Changing a Nanobody Against a Thioredoxin-like Fold Protein, One Mutant at a Time

The target is a bacterial thioredoxin-like fold domain-containing protein, and the binder is a nanobody of 119 residues.

Target sequence: MKIQIVSPEKDAVFQTVLRSVLLAIHELQIDATVDEITKLEEVTGFPVTTYPAVYIDSKLQCEGHSLTLTDAKHFIRKALQMKNGDQNE

Starting nanobody: QVKLQESGGGLVQPGGSLRLSCASSVPISSFALMGWYRQAPGKQRELVAGILGSGSPYYADSVKGRFTISRDDAKNTVFLQMNSLTTEDTAVYYCNAIIVRGDIHYDYWGQGTQVTVSS

This is the structural model for those sequences.
């Protein structure tokens, strides 16, 4: 599982989102990489205009606000289910 | 009561190395995430490196390949080995540890240790 956190600034909201994602990885006992996307030339390659934005396996989960531990767990669980169930429909 | 004590900061020349230590008053196996934040003057406090309860490390992009986080459970201590230091690494480094209880998490912070990279 690849998680990307996209933001042009590493502000307090970005740090909260990063922490929530790392704690969710721990709590769900999953193997995931977390990439911070903060260089302007990389950020502009993403279609979002509100930050921070969270992508899981190249799919946008949320943007423009902070993320709780509960929300991070929800998005990770949803992404795991979609991998397991997404074959022909 | 969880108490965190940092050590190992100081003044170093560019290209030099330092090793930070964070000793915990409780077993570090108790933490969901433990690691290091830094704050340079006029900047936000940022996560530099962390180690999950599983032993899996995280590194900020700016320190990957130069910094290594490790743990010694017998000593209740987490270490940050900092190599190839630049002036951009000058900051106060804070130890942080997090305990999770259900949907609630508790943060514990050290007092900070100054790292100054200057020629």
């Amino acid at each position: 599982m690849k998680i990307q956190i996209v933001s042009p600034e590493k502000d307090a909201v970005f740090q909260t989102v990063l922490r929530s994602v790392l704690l969710a990885i721990h709590e769900l006992q999953i193997d995931a990489t977390v990439d911070e996307i903060t260089k302007l030339e990389e950020v502009t390659g993403f279609p979002v205009t509100t930050y921070p934005a969270v992508y899981i396996d190249s799919k946008l989960q949320c943007e423009g606000h902070s993320l709780t531990l509960t929300d991070a767990k929800h998005f990770i669980r949803k992404a795991l289910q979609m991998k397991n169930g997404d074959q022909n429909e | 009561q969880v108490k965190l004590q940092e050590s190992g900061g100081g003044l170093v020349q560019p290209g030099g190395s330092l090793r930070l230590s964070c000793a915990s008053s409780v077993p570090i196996s108790s933490f969901a995430l433990m690691g290091w934040y830094r704050q340079a003057p006029g900047k936000q406090r940022e996560l530099v490196a962390g180690i999950l309860g599983s032993g899996s490390p995280y590194y900020a992009d700016s320190v990957k390949g130069r910094f290594t986080i490790s743990r010694d459970d017998a000593k209740n201590t987490v270490f940050l080995q900092m190599n190839s230091l630049t002036t951009e690494d000058t900051a106060v480094y804070y130890c942080n540890a997090i305990i999770v209880r259900g949907d609630i998490h508790y943060d514990y912070w050290g007092q900070g240790t100054q790292v100054t990279v200057s020629s």

All structures and effects described here are computed from models of the interface, and none has been measured by experiment. Residues are numbered sequentially along each chain as shown, not by an antibody numbering scheme.

The first mutant is made from the starting nanobody, which serves as the parent until a mutant betters it. The swap is D103S, in CDR3. In the parent, the binder's Asp103 hydrogen-bonds to the target's Thr70, which lies on a helix. The binder bearing D103S is predicted to stick to the target far worse than the parent, so the parent is kept. Ser103 makes no steady contact with the target, and elsewhere the binder's Asp61 no longer packs against the target's Glu36. A likely reason is that serine, shorter and uncharged, cannot replace the acidic side chain here.

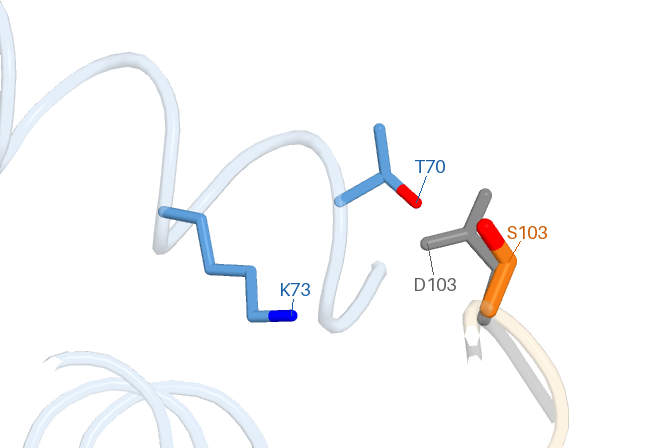
Close-up of D103S, with the old side chain in gray, the new one in orange and the target's Thr70 and Lys73 in blue. Here and below, any dashes link polar atoms that lie close in one sampled model; the text follows the consensus of the predictions, so the two can differ.

The second mutant carries V100L, also in CDR3. The parent's Val100 rests against the target's Leu23, Glu27 and Leu69. The V100L variant is likely to bind the target about as well as the parent, which stays in place. Leu100 still packs against Leu23 and Leu69 but loses Glu27, and the binder's His105 gives up its own contact with Leu23. Valine and leucine are both nonpolar and similar in size, which probably explains why so little changes.

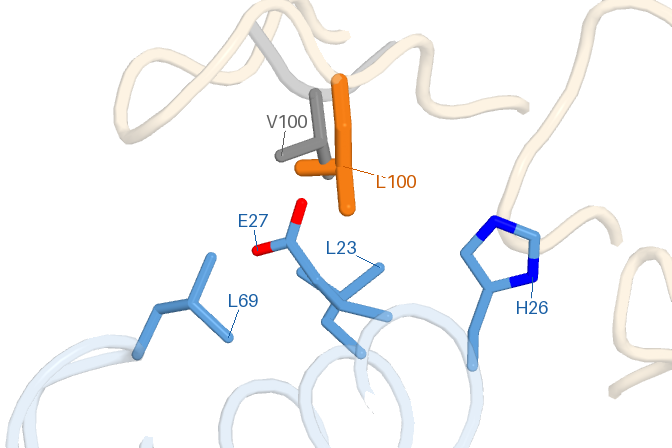
Close-up of V100L, with the target's Leu23, His26, Glu27 and Leu69.

The next mutant combines Y58F in CDR2 with G102M in CDR3. Tyr58 packs on the target's Leu18, Leu22 and Val34 and hydrogen-bonds to its Glu36, while Gly102 only grazes Glu27, Leu69 and Lys73. According to the structural model, Y58F/G102M decreases binding to the target, and the parent is unchanged. Phe58 keeps the nonpolar contacts and lies against Glu36, but the hydrogen bond is gone. Met102 finds no steady contact, and the binder's Val100 loses Glu27. The missing hydroxyl may account for part of the decline, though the two swaps cannot be separated.

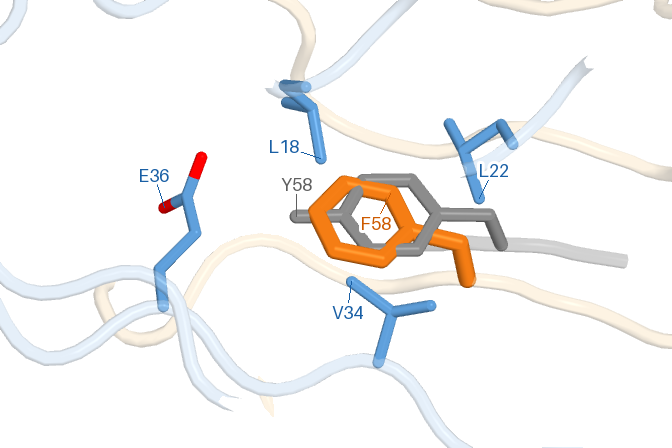
Close-up of Y58F, with the target's Leu18, Leu22, Val34 and Glu36.

L52R/S54N places two swaps in CDR2. In the parent, Leu52 packs on the target's Leu22, and Ser54 comes only marginally near His26. Versus the parent, the L52R/S54N variant is probably a far weaker binder, and it is set aside. Arg52 leaves Leu22, packs on Ile25 and His26, and hydrogen-bonds to the backbone of Ile30. Asn54 has no steady contact, while the backbone of the binder's Ala32 gains a hydrogen bond to His26. Putting a charged side chain where a nonpolar one sat against leucine is a plausible cost that the new polar contacts do not repay, but the pair was changed together.

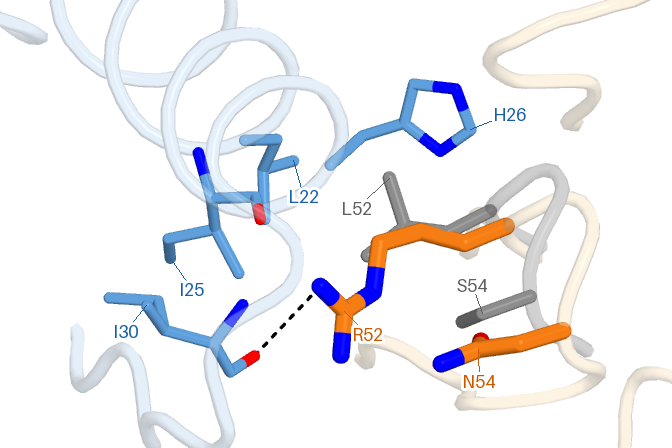
Close-up of L52R/S54N, with the target's Leu22, Ile25, His26 and Ile30.

L33Y changes a CDR1 residue. Leu33 of the parent packs against two neighboring leucines on a target helix, Leu22 and Leu23. The binder bearing L33Y is predicted to stick to the target far worse than the parent, which therefore remains. The model gives no reliable placement for this mutant, so its new contacts cannot be read. Tyrosine is bulkier than leucine and carries a polar hydroxyl, either of which may suit this nonpolar spot poorly.

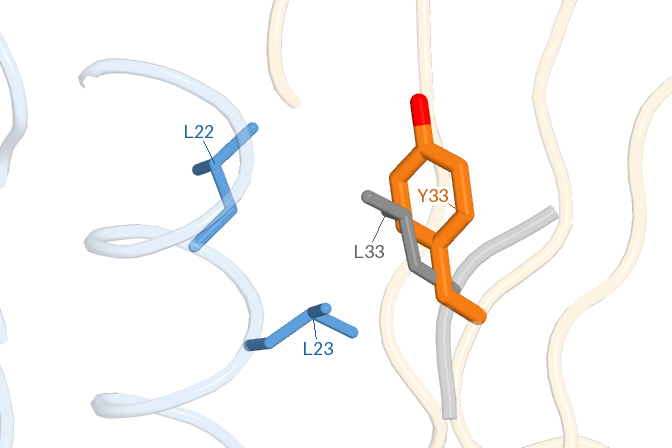
Close-up of L33Y, with the target's Leu22 and Leu23.

L52V returns to CDR2 with a single swap. As before, the parent's Leu52 packs on the target's Leu22. The L52V variant is likely to bind the target far less avidly than the parent, and it is not carried forward. Val52 still touches Leu22 and also reaches Ile25 and His26, while the binder's Val100 loses Glu27. Valine is smaller and may fill the space less well, but the listed contacts do not account for so large a drop.

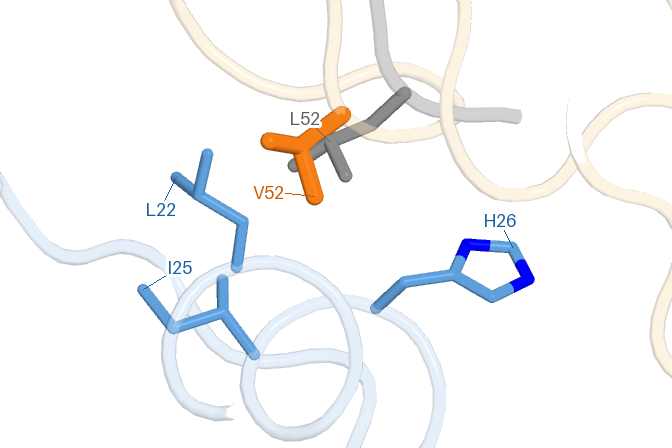
Close-up of L52V, with the target's Leu22, Ile25 and His26.

The following mutant has two swaps in CDR2, G53Q and Y58V. Gly53 makes only slight contact with the target's His26. Tyr58 packs on Leu18, Leu22 and Val34 and hydrogen-bonds to Glu36. According to the structural model, G53Q/Y58V greatly decreases binding to the target, and the parent holds. Neither new side chain can be placed with confidence. Valine has neither the aromatic ring nor the hydroxyl of tyrosine, a likely handicap, although glutamine at position 53 may also contribute.

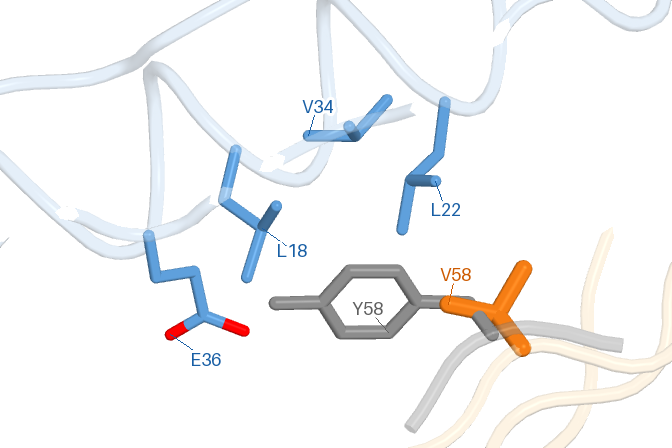
Close-up of Y58V, with the target's Leu18, Leu22, Val34 and Glu36.

L33K puts a lysine in CDR1 in place of the leucine that packs on the target's Leu22 and Leu23. Versus the parent, the L33K variant is probably a much weaker binder, and the parent stays. The predicted pose is too uncertain to assign contacts to Lys33. A positive charge facing two leucines is poorly matched, which is the simplest explanation.

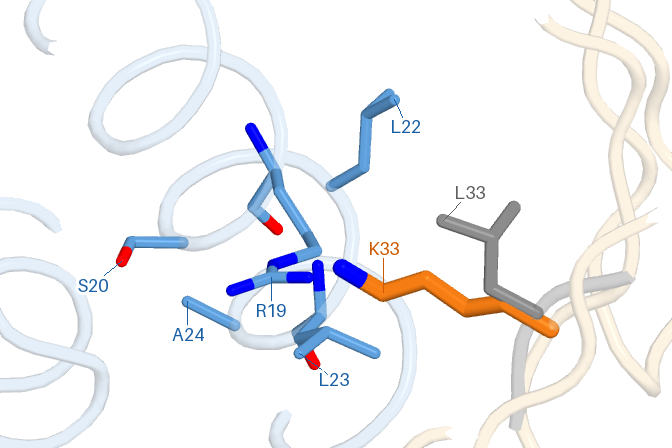
Close-up of L33K, laid onto the earlier design's pose, with the target's Arg19, Ser20, Leu22, Leu23 and Ala24.

Y58N/G102N pairs a CDR2 swap with one in CDR3. The parent's Tyr58 contributes its packing on the target's Leu18, Leu22 and Val34 and its hydrogen bond to Glu36. Gly102 sits at the edge of contact with Glu27, Leu69 and Lys73. The binder bearing Y58N/G102N is predicted to stick to the target far worse than the parent, so nothing is carried forward. The model is unsure where either asparagine lies. Asparagine is small and polar and cannot offer the nonpolar surface of tyrosine, which probably hurts, but the share due to position 102 is unknown.

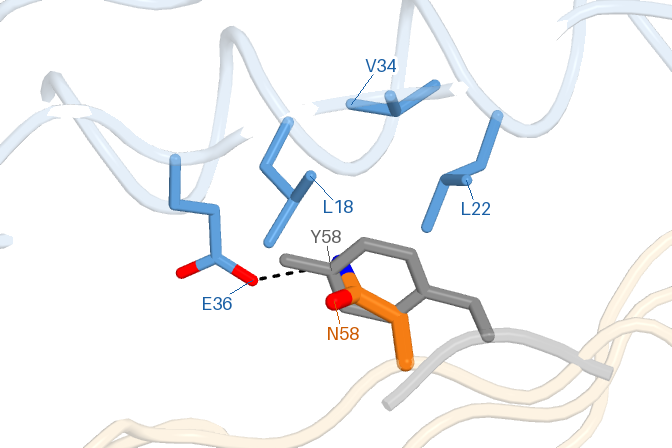
Close-up of Y58N, with the target's Leu18, Leu22, Val34 and Glu36.

A32L/S54Q joins a CDR1 swap to a CDR2 swap. In the parent, Ala32 packs on the target's His26, and Ser54 lies loosely near the same histidine. The A32L/S54Q variant is likely to bind the target far less avidly than the parent, which is retained. No dependable position emerges for Leu32 or Gln54. Both new side chains are larger than the old ones, so crowding around His26 is a reasonable guess, with no way to tell which swap matters more.

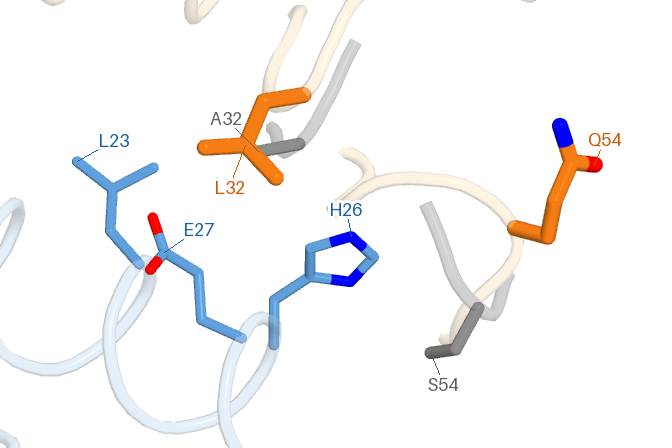
Close-up of A32L/S54Q, with the target's Leu23, His26 and Glu27.

I99S alters a CDR3 residue that has no steady contact with the target in the parent. According to the structural model, I99S decreases binding to the target, and the parent is kept. Ser99 has no steady contact either, so the contacts do not explain the loss. The swap does exchange a large nonpolar side chain for a small polar one, which may matter within the binder itself.

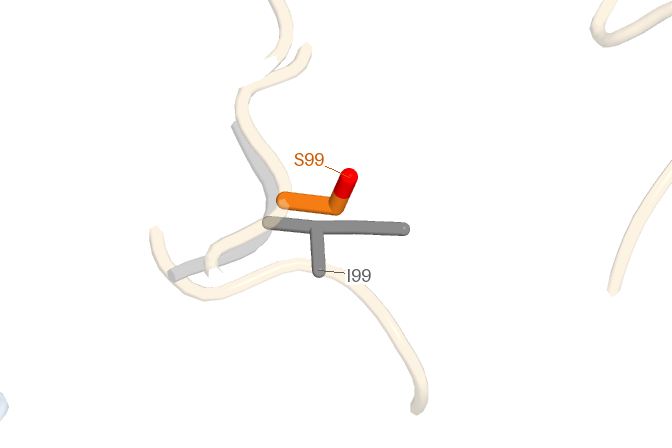
Close-up of I99S, where no target residue is close enough to be drawn.

L33R brings arginine to the CDR1 position where the parent's Leu33 meets the target's Leu22 and Leu23. Versus the parent, the L33R variant is probably a far weaker binder, and it is dropped. Arg33 has no trustworthy placement in the model. The target's own Arg19 is nearby, so the new charge may face repulsion as well as a nonpolar surface.

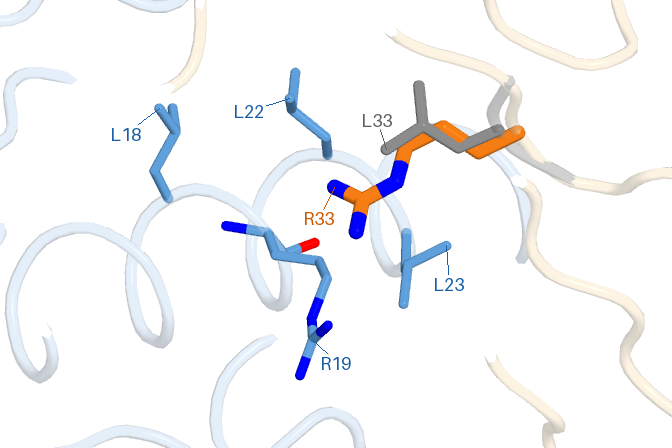
Close-up of L33R, laid onto the earlier design's pose, with the target's Leu18, Arg19, Leu22 and Leu23.

H105P changes a CDR3 residue. His105 in the parent packs on the target's Leu23. The binder bearing H105P is predicted to stick to the target better than the parent, and it becomes the new parent. Pro105 packs on both Arg19 and Leu23. Nearby, the binder's Asp103 now lies against the target's Lys73, though it also comes close to Glu27, which has the same charge. Replacing a polar ring with a nonpolar one probably suits the contact with Leu23.

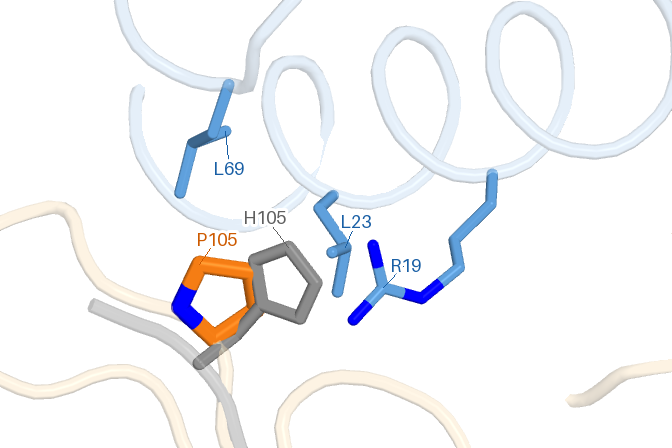
Close-up of H105P, with the target's Arg19, Leu23 and Leu69.

L52V/G53S is built on the parent that carries Pro105. Its two CDR2 swaps affect Leu52, which packs on the target's Leu22, and Gly53, which has only a glancing contact with His26. The L52V/G53S variant is likely to bind the target far less avidly than the parent, and the parent stands. Val52 now packs on His26 and no longer on Leu22, while Ser53 remains just within reach of His26. The lost nonpolar contact with Leu22 is a likely contributor, though the serine cannot be excluded.

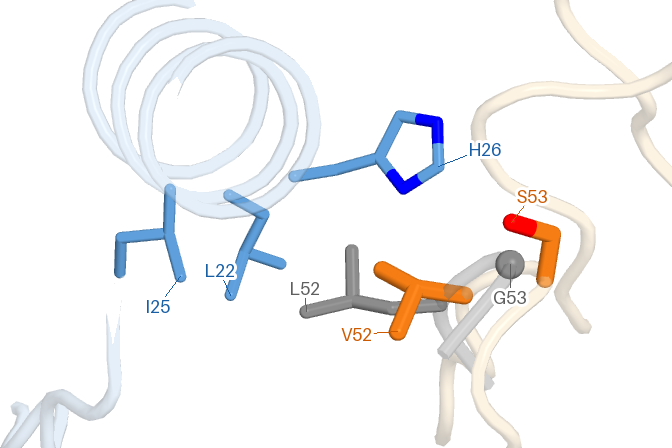
Close-up of L52V/G53S, with the target's Leu22, Ile25 and His26.

L33H/D107Q changes one residue in CDR1 and one in CDR3. Leu33 packs on the target's Leu22 and Leu23, and Asp107 forms a salt bridge with its Arg19. According to the structural model, L33H/D107Q greatly decreases binding to the target, leaving the parent as it was. The contacts of His33 and Gln107 cannot be read with confidence. One swap puts a polar ring against leucines and the other removes the negative charge that pairs with Arg19. Either could be harmful, and the result does not say which dominates.

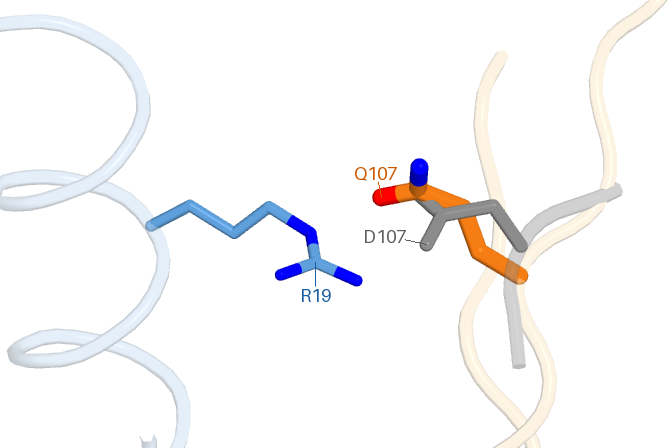
Close-up of D107Q, laid onto the earlier design's pose, with the target's Arg19.

D103M returns to the CDR3 aspartate. In the current parent, Asp103 forms a salt bridge with the target's Lys73 and packs on it, despite lying close to the like-charged Glu27. Versus the parent, the D103M variant is probably the weaker binder, and it is not adopted. Met103 packs on Thr70 instead. Methionine has no charge to pair with Lys73, and losing that attraction probably outweighs relief from Glu27.

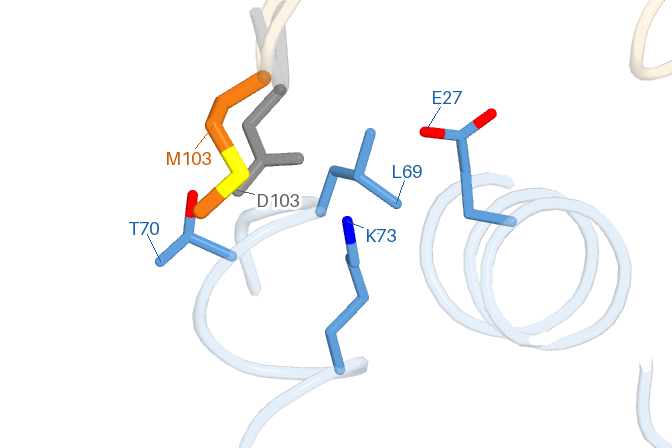
Close-up of D103M, with the target's Glu27, Leu69, Thr70 and Lys73.

G53N/D107R combines a CDR2 swap with one in CDR3. Gly53 touches the target's His26 only lightly, and Asp107 holds its salt bridge with Arg19. The binder bearing G53N/D107R is predicted to stick to the target far worse than the parent, which continues unchanged. Neither Asn53 nor Arg107 settles into a confident position. Arginine at 107 would set positive against positive at Arg19, a probable penalty, but the asparagine was changed at the same time.

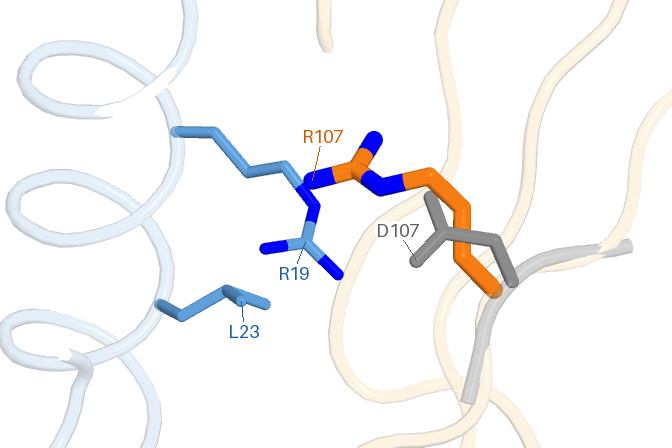
Close-up of D107R, laid onto the earlier design's pose, with the target's Arg19 and Leu23.

P57K/Y58W places two adjacent swaps in CDR2. Pro57 has no steady contact with the target, whereas Tyr58 packs on Leu18, Leu22 and Val34 and hydrogen-bonds to Glu36. The P57K/Y58W variant is likely to bind the target more avidly than the parent, and it takes over as the parent. Trp58 packs on Leu18, Leu22, Val34 and Glu36, and its side chain hydrogen-bonds to the backbone of Val34. Lys57 still has no steady contact. The larger aromatic side chain probably helps by covering more nonpolar surface, though lysine's share is not isolated.

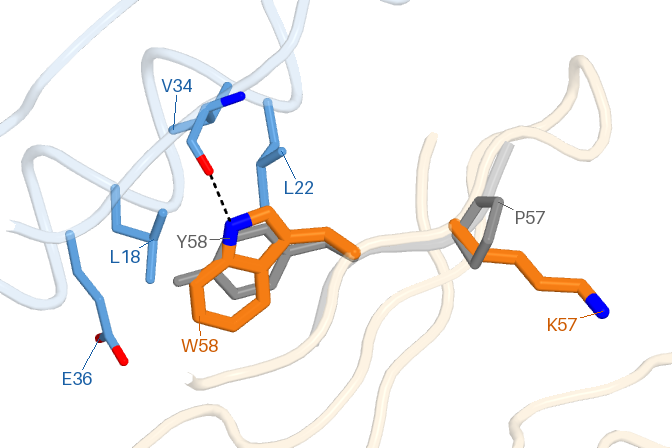
Close-up of P57K/Y58W, with the target's Leu18, Leu22, Val34 and Glu36.

L33Q tests glutamine in CDR1, on the parent that now carries Lys57, Trp58 and Pro105. Leu33 again packs on the target's Leu22 and Leu23. According to the structural model, L33Q decreases binding to the target, and the parent is kept. Gln33 has only weak contact with Arg19, Leu22 and Leu23, while the binder's Leu52 picks up packing on His26. An uncharged but polar side chain probably still fits poorly against the two leucines.

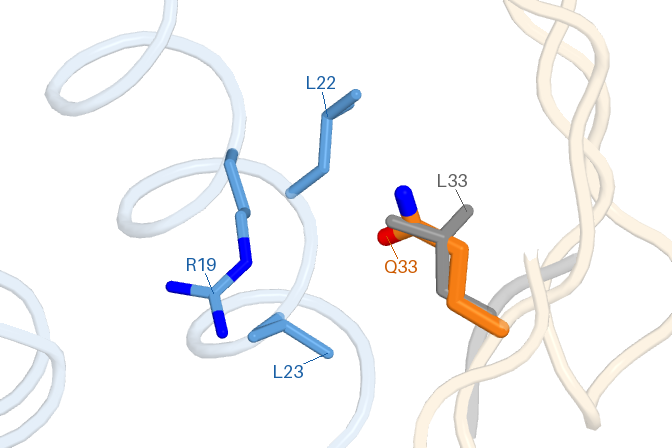
Close-up of L33Q, with the target's Arg19, Leu22 and Leu23.

The best design overall is therefore the starting nanobody with P57K, Y58W and H105P. It is predicted to bind far better than the start, and its modelled interface is a confident one.

Final nanobody: QVKLQESGGGLVQPGGSLRLSCASSVPISSFALMGWYRQAPGKQRELVAGILGSGSKWYADSVKGRFTISRDDAKNTVFLQMNSLTTEDTAVYYCNAIIVRGDIPYDYWGQGTQVTVSS

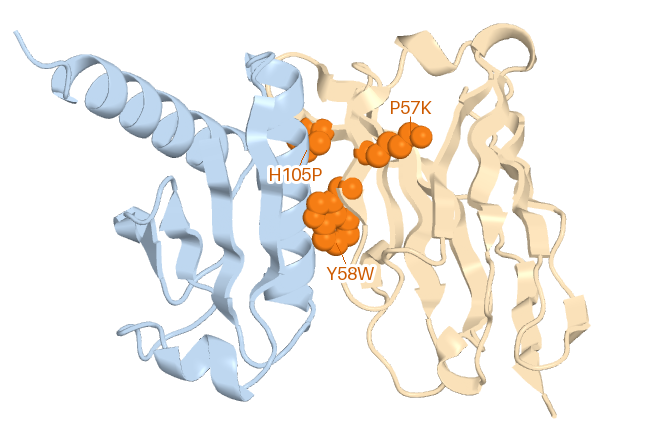
The whole final complex, with the target in pale blue, the binder in pale orange and the side chains that differ from the start as orange spheres.

What the predictions favor, above all, is a nonpolar center flanked by well-placed charges. The target offers a helix bearing Leu18, Leu22 and Leu23, with Val34 close by. Position 33 of the binder should stay leucine: tyrosine, lysine, arginine and glutamine are each predicted to weaken binding when introduced alone, and histidine does no better alongside another swap. Position 52 also favors leucine. Even valine is predicted to cost a great deal by itself, and arginine fares badly in a pair.

Position 58 appears to want a large aromatic side chain that can also hydrogen-bond. Tryptophan is the best seen, tyrosine serves well, and phenylalanine, valine and asparagine all appear in weaker mutants, though every swap here came with a second one. At position 105, proline is favored over histidine against Leu23 and Arg19. Position 100 accepts valine or leucine about equally.

The charged positions call for matching. Aspartate at 103 is favored over both serine and methionine, and in the final model it pairs with Lys73. Aspartate at 107 pairs with Arg19 and is best kept, although its replacements were tried only in company. Glu46, which forms a salt bridge with the target's Lys10, was never varied, so its importance remains an expectation.

The things to avoid are polar or charged side chains against the leucines, and the loss of negative charge near Lys73 and probably near Arg19. Larger side chains at positions 32, 53 and 54, close to His26, also look risky, but they were tested only in combinations. Finally, Ile99 is a reminder that a residue without target contacts can still matter to the prediction.